Mutating a nanobody against an archaeal LysR-type helix-turn-helix protein

Target, an HTH lysR-type domain-containing protein from a Thorarchaeota archaeon: MEIVRSLRPRWKLWLEKSGVYVFGLGAYTLLRAIQKTGSLSEGARLAGMSYRYAWGVVRKIEKQLGVKLIETHRGGAVGGGGATVTEAALELMSVFSKIGDEFERVAARTFPRD

Starting nanobody: EVQLQASGGGLVQAGGSLRLSCAASGRTSTIGAMAWFRQAPGKEREFVTAISRYGVSKSYTDSVKGRFTISRDNAKNTVYLEMNSLKPEDTAVYYCATDKDLGFSIDIIELFIDYWGQGTQVTVSS

Structure prediction before any mutation:
């Protein structure tokens, strides 16, 4: 259909628990940045967040799910305190990425363009 | 491991066109979004364009919008960069890049590049 070929879908993805927002692209980006840098402060900076805001994002999800998403420790490799993402965080990131990839696959089939 | 091989560079007059290719090999099932970067002499490597795993989303740096087109052929594990209306300012070594497993969002690909290709030289003469 010609009109559909002129359109491109855009979408946002987030995960909810009992109808309440829990996890979206911002949290994904932060956790991945912490994983890359080994530091919450550097991860926050890389993700475009203040340190305080980034902590709020993490703590809120941890409270909602009853699991830790990061483990902090003194004397991390980059100096100051360090942080690592937990297995729970990795699982959330993986599920989020897989669902996003499936949406893109469907969108590509529905809006075929070269 | 993923290996990326960029090709198609060369010398072209201003206003001319070139088509770059980046072929991926190795563990290609993990390849998601792909990007082109470039590095001009004496400058830092900069983002040029990216394409999502299935081509739904594309982004371009402002200086190349309307002149460059990114595309991909997943059956060949290859991404292409069609460069038209080339300017001397486009002279650079062009690198293709990808990260592991990120396929749907190109907004953050620049933060997480895991694999870089060898560069291919593009020279645009006035």
């Amino acid at each position: 259909m010609e009109i559909v070929r002129s359109l491109r879908p855009r979408w946002k993805l987030w995960l909810e628990k009992s109808g309440v927002y829990v996890f979206g692209l911002g949290a994904y980006t932060l956790l991945r940045a912490i994983q890359k840098t080994g530091s919450l402060s550097e991860g926050a900076r890389l993700a475009g967040m203040s340190y305080r805001y980034a902590w709020g994002v993490v703590r809120k999800i941890e409270k909602q799910l009853g699991v830790k998403l990061i483990e902090t420790h003194r004397g991390g490799a980059v100096g100051g305190g360090g942080a690592t993402v937990t297995e729970a965080a990795l699982e959330l990131m993986s599920v989020f990425s897989k669902i996003g990839d499936e949406f893109e696959r469907v969108a590509a089939r529905t809006f075929p363009r070269d | 491991e993923v290996q990326l091989q960029a090709s198609g560079g060369g010398l072209v007059q201003a206003g001319g066109s070139l088509r770059l290719s980046c072929a991926a090999s190795g563990r290609t099932s993990t390849i998601g979004a792909m990007a082109w970067f470039r590095q001009a002499p004496g400058k830092e490597r900069e983002f040029v364009t990216a394409i999502s795993r299935y081509g739904v989303s594309k982004s371009y740096t402002d200086s190349v919008k309307g002149r460059f087109t990114i595309s991909r052929d997943n059956a060949k594990n290859t991404v292409y960069l069609e460069m038209n209306s080339l300017k001397p300012e486009d002279t650079a070594v062009y690198y293709c890049a990808t990260d592991k497993d990120l396929g749907f969002s190109i907004d953050i690909i620049e933060l997480f590049i895991d694999y870089w290709g060898q560069g291919t030289q593009v020279t645009v003469s006035s």

The site is mostly helical. The nanobody's CDR2 sits around target Glu104, while CDR3 reaches target Trp11 and Phe96 and the helix carrying Tyr28, Arg32 and Lys36. Numbering is sequential along each chain and follows no antibody scheme.

All structures and binding effects here are computed, with nothing measured. Each design is compared with the template, meaning the best design so far.

1. K58L+D99N+S105Q leaves the modelled interface about level, so the starting nanobody remains the template. In CDR3, Asn99 gives up the aspartate's salt bridge to target Arg32, while Gln105 reaches further onto target Leu25. These effects may cancel. Position 58 in CDR2 only grazes the target with either residue.

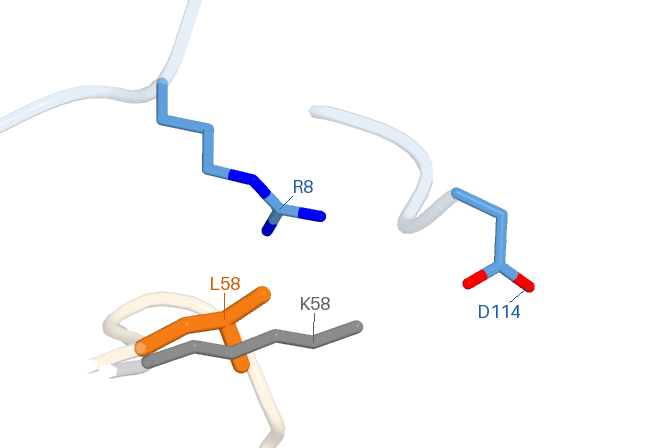
K58L near target Arg8 and Asp114, with the old side chain gray, the new one orange and target residues blue. The close-ups each come from a single predicted structure, whose polar contacts are dashed; some don't hold up in repeat predictions, and the text doesn't count them.

2. With G32K+D101G+S105Y, the modelled interface improves, and this becomes the template. CDR1 Gly32 had no stable contact, whereas lysine forms a salt bridge with target Asp101 and a hydrogen bond with target Ser97. In CDR3, Gly101 bonds to that serine through its backbone, and Tyr105 rests on target Leu25. Adding a positive charge and removing a negative one plausibly suits this acidic stretch, though no mutation is isolated.

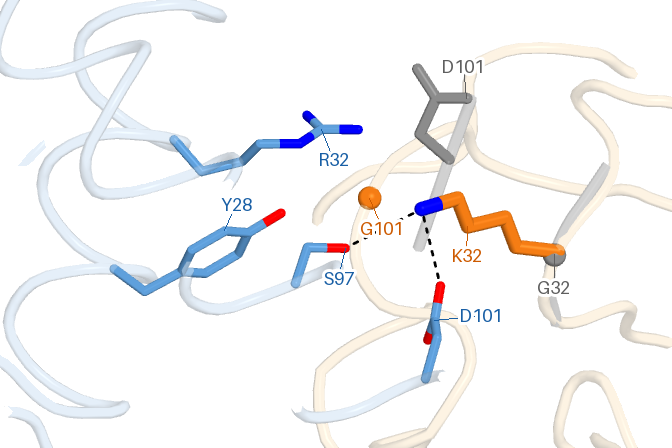
D101G and G32K with target Tyr28, Arg32, Ser97 and Asp101, the old binder overlaid on the new pose.

3. Y54T+K100D+F104N makes no real difference to the modelled interface, and the template stays. CDR3 Phe104 lay against target Trp11, Phe96 and Gly100; asparagine abandons these and hydrogen-bonds to target Asp101. In CDR2, Thr54 loses the tyrosine's packing on target Arg105, but it and Ser57 hydrogen-bond to target Glu104. Binder Asp100 has no stable contact. The new polar bonds may offset the lost packing.

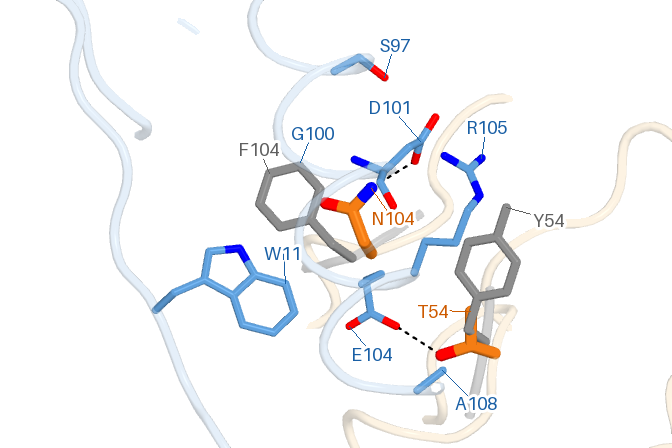
F104N and Y54T with target Trp11, Gly100, Asp101, Glu104 and Arg105.

4. On F104L alone, the modelled interface deteriorates sharply. Leucine keeps the contact with target Trp11 but loses those with Phe96, Gly100, Asp101 and Glu104. It seems too small to cover the ring's footprint, and it cannot offer the side-chain hydrogen bond that asparagine did.

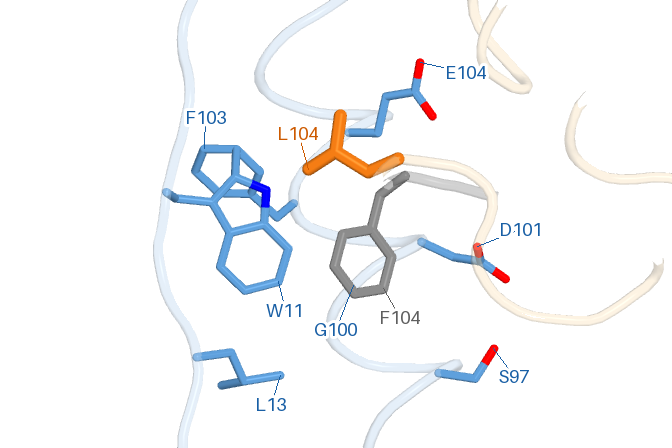
F104L among target Trp11, Leu13, Gly100, Asp101 and Glu104.

5. R53L+G103K+F112E makes the modelled interface deteriorate badly. CDR3 Phe112 covered target Thr29, Arg32 and Ala33, a surface that glutamate leaves for a backbone hydrogen bond to target Lys36. Binder Lys103 loses the glycine's backbone bond to target Asp101. Position 53 in CDR2 is marginal before and after, so the CDR3 changes are the likelier causes.

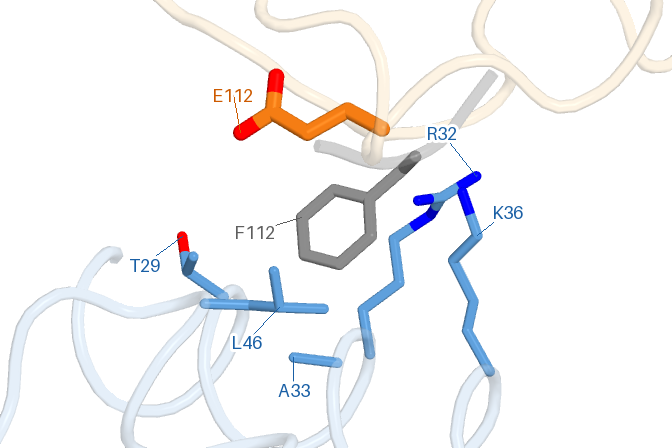
F112E beside target Thr29, Arg32, Ala33, Lys36 and Leu46.

6. Under G103S+L111Y+D114E, all in CDR3, the modelled interface deteriorates. Binder Ser103 hydrogen-bonds to target Asp101 and Glu104, and Tyr111 swaps a backbone bond to target Lys36 for packing on Leu46. Binder Glu114, however, fails to keep the aspartate's salt bridge to target Arg32. Conserving a charge need not conserve its geometry.

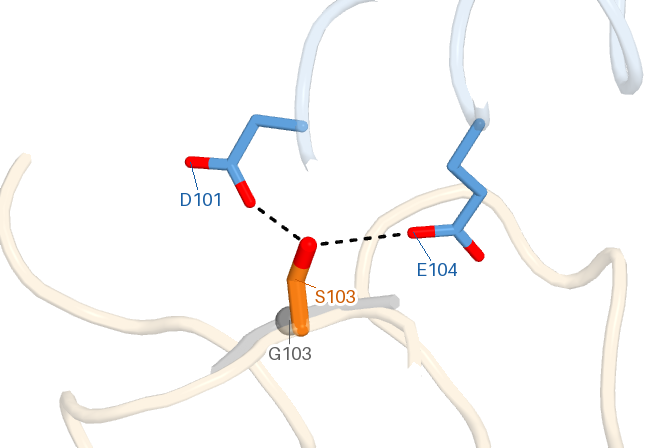
G103S with target Asp101 and Glu104.

7. F104W+I106V+E110R improves the modelled interface and becomes the template. Binder Trp104 keeps the packing on target Trp11, Phe96, Gly100 and Glu104, loses Asp101, and extends to Leu13 and Ser97. The larger ring is the likeliest explanation, since binder positions 106 and 110 make no stable contact before or after. Indirect effects from them remain possible.

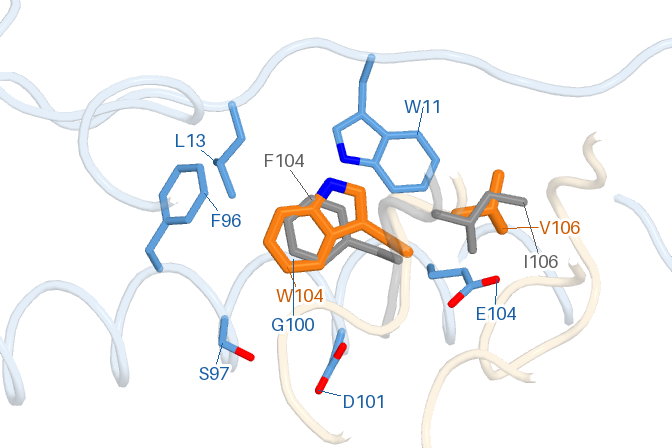
F104W and I106V, with target Trp11, Leu13, Phe96, Ser97, Gly100 and Glu104.

8. The mutations Y54R+L102F+W104Y cause the modelled interface to deteriorate. Binder Tyr104 touches target Ser97 and Asp101, leaving the hydrophobic residues that tryptophan covered. Binder Phe102 keeps target Tyr28 but trades Phe96 and Ser97 for Arg32. Binder Arg54 pairs with target Asp101, yet sits near the like charge of target Arg105, and binder Lys32 loses its own bridge to that aspartate.

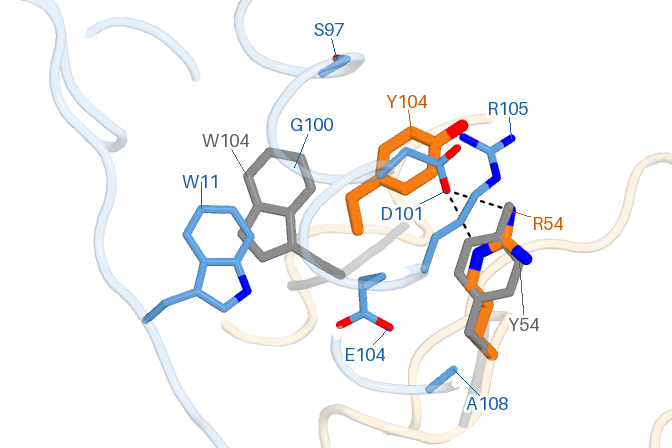
W104Y and Y54R with target Trp11, Ser97, Asp101, Glu104 and Arg105.

9. With G55Y+L102Y+F112V, the modelled interface deteriorates a great deal. CDR2 Tyr55 packs on target Glu104 and Ala107, but the backbone bonds from binder positions 55 and 56 to that glutamate disappear. Binder Tyr102 leaves target Phe96 and Ser97 for Thr29 and Arg32, which the smaller binder Val112 no longer covers. The added rings apparently do not repay these losses.

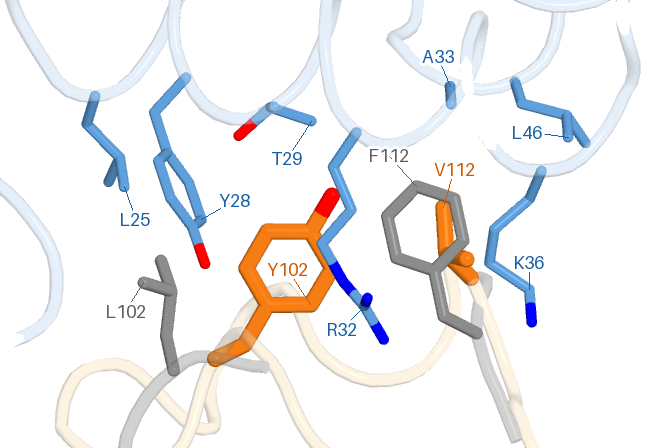
F112V and L102Y with target Tyr28, Thr29, Arg32, Ala33 and Lys36.

10. Next is S57P, and the modelled interface deteriorates steeply. This CDR2 serine only brushed target Arg10 and Glu104, and proline gains packing on target Arg113. But binder Tyr54 and Val56 lose their backbone bonds to target Glu104, and binder Lys32 loses its salt bridge. Proline's constrained backbone probably reshapes the loop.

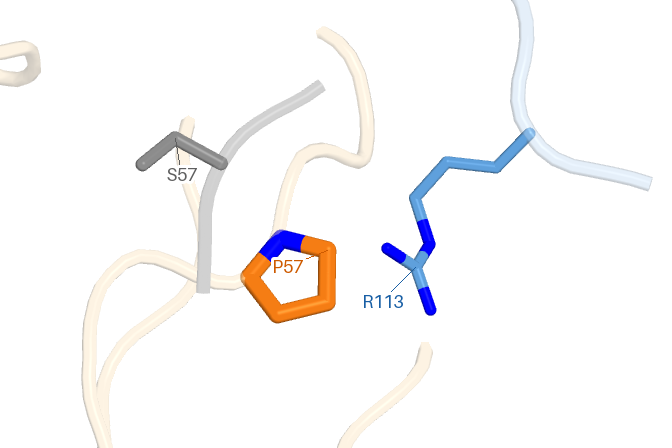
S57P beside target Arg113, the old binder overlaid on the new pose.

11. For S57I+D99T+G103T, the modelled interface deteriorates. Binder Ile57 gains packing on target Arg10, while Thr99 reduces the salt bridge with target Arg32 to a hydrogen bond. Binder Thr103 replaces the glycine's backbone bond to target Asp101 with packing, and bonds to target Glu104. Its neighbours Gly101 and Trp104 both lose contact in places, suggesting a disturbed CDR3.

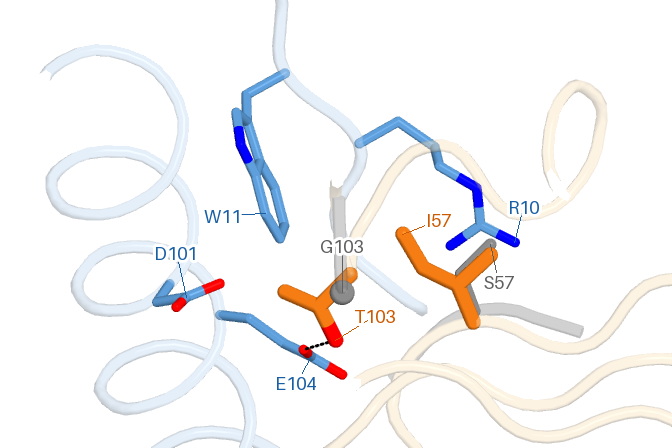
G103T and S57I with target Arg10, Trp11, Asp101 and Glu104.

12. The single mutation W104K makes the modelled interface deteriorate severely. Lysine merely grazes target Trp11, forfeiting the tryptophan's broad packing, and forms no salt bridge with the nearby acids. The backbone bonds from binder Gly101 and Gly103 go too, so the ring may help hold this part of CDR3 in place.

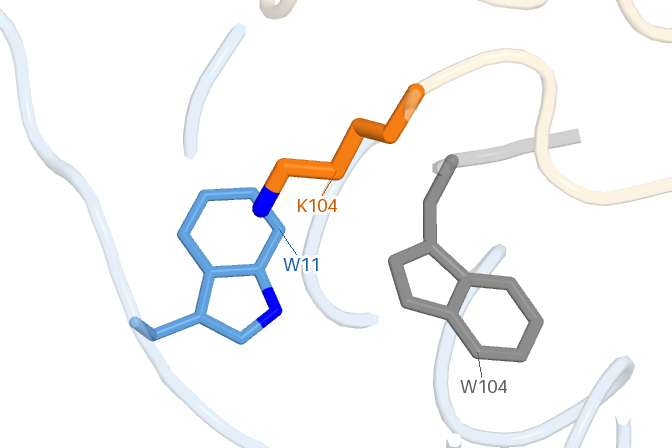
W104K with target Trp11, the old binder overlaid on the new pose.

13. S52N+S57A+G103E sees the modelled interface deteriorate. CDR2 Asn52 preserves the serine's hydrogen bond to target Glu104, and Ala57 has no stable contact. Binder Glu103 leaves target Asp101, possibly repelled, and engages target Tyr28 and Arg32. The pose shifts, and binder Lys32 loses its bonds to target Ser97 and Asp101.

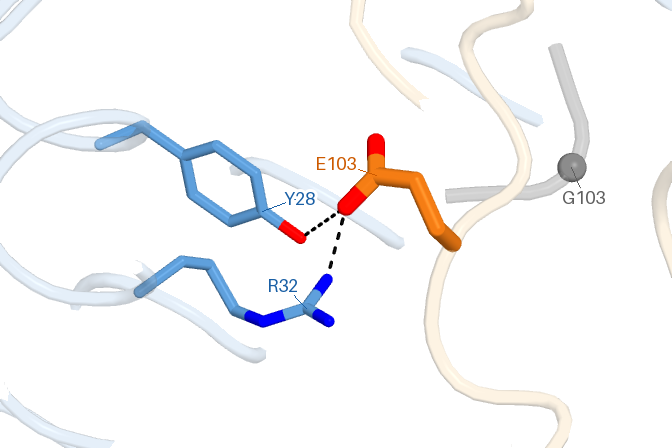
G103E with target Tyr28 and Arg32, the old binder overlaid on the new pose.

14. With S52R+L102I+Y105V, the modelled interface deteriorates drastically. The binder cannot be placed reliably, so there are no new contacts to interpret. In the template, Ser52 bonds to target Glu104, Leu102 lies on target Tyr28, Phe96 and Ser97, and Tyr105 covers target Leu25. Any of the three mutations could be responsible.

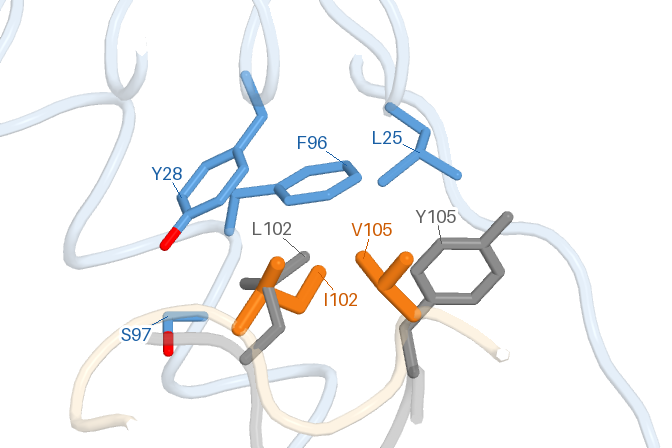
L102I and Y105V with target Leu25, Tyr28, Phe96 and Ser97.

15. On A33T, the modelled interface improves, giving a new template. Neither residue at this CDR1 position makes stable contact with the target, and binder Ile108 actually loses its packing on target Tyr28. The contacts do not explain the gain, although an effect on loop shape is conceivable.

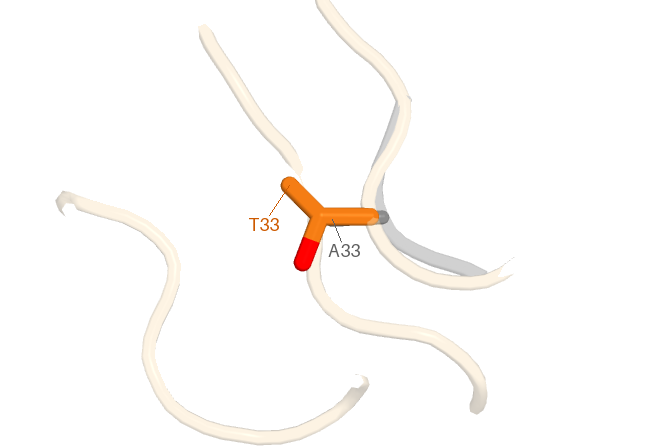
A33T, with no target residue close enough to be drawn.

16. Y54R+L102Y+I108W causes the modelled interface to deteriorate sharply. Binder Arg54 keeps the tyrosine's packing and bridges to target Asp101, but drops the hydrogen bond to target Arg105. Binder Tyr102 holds target Tyr28 but loses Ser97, and the previously marginal position 108 now packs on target Leu25. Binder Gly101 and Gly103 lose their backbone bonds, perhaps because the added bulk displaces CDR3.

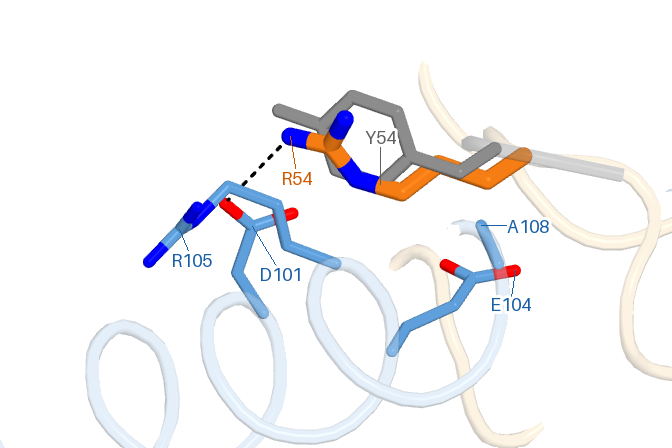
Y54R with target Asp101, Glu104, Arg105 and Ala108.

17. Given R53K+Y54E+G101D, the modelled interface deteriorates. Binder Arg53 forms a salt bridge with target Asp101 in this template, which lysine does not reproduce. Binder Glu54 loses the tyrosine's hydrogen bonds and its packing on target Ala108. The restored binder Asp101 pairs with target Arg32, but both binder Gly101's and Lys32's bonds to target Ser97 are gone.

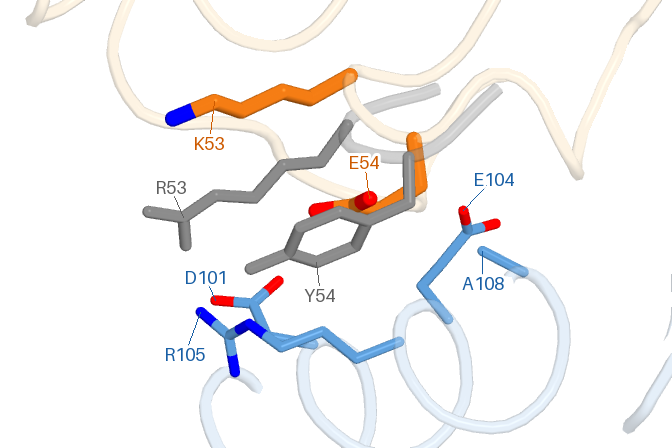
Y54E and R53K with target Asp101, Glu104, Arg105 and Ala108.

The best design overall is design 15, carrying G32K+A33T+D101G+F104W+S105Y+I106V+E110R. Its modelled interface is confidently predicted and far better than the starting one.

Final sequence: EVQLQASGGGLVQAGGSLRLSCAASGRTSTIKTMAWFRQAPGKEREFVTAISRYGVSKSYTDSVKGRFTISRDNAKNTVYLEMNSLKPEDTAVYYCATDKGLGWYVDIIRLFIDYWGQGTQVTVSS

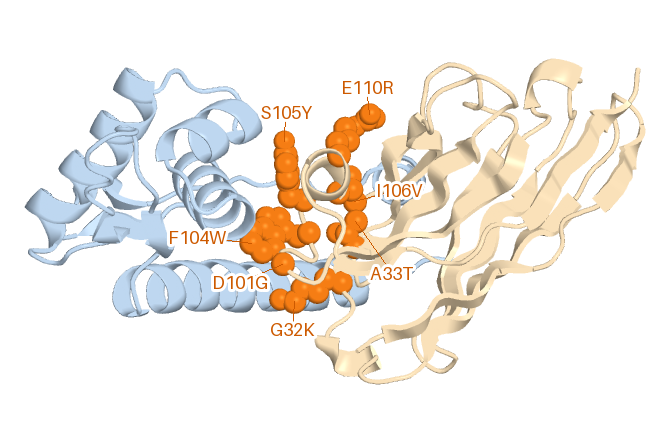
The final complex, with the target pale blue, the binder pale orange and side chains that differ from the start as orange spheres.

The predictions favor a large aromatic residue at binder position 104, preferably tryptophan, against target Trp11, Leu13, Phe96 and Gly100. Leucine or lysine alone is very costly there, although asparagine is tolerated in one combination.

Around the target's acidic helix, they favor binder Lys32 and Arg53 facing Asp101, and a CDR2 whose Ser52 side chain and Tyr54 and Val56 backbones bond to Glu104. Binder Gly101 and Gly103 supply backbone bonds to target Ser97 and Asp101. On the neighbouring helix, the preferred arrangement has binder Leu102 on target Tyr28, Tyr105 on Leu25, and Phe112 across Thr29 to Lys36, with binder Asp99 and Asp114 pairing with target Arg32. Binder Thr33 helps for reasons that remain unclear.

The predictions argue against proline at binder position 57 and, less firmly because the mutations come in groups, against side chains at 103, aromatic rings at 102, charges at 54 and replacing Phe112. Above all, they disfavor gaining a new contact at the expense of the aromatic packing or the existing backbone hydrogen bonds.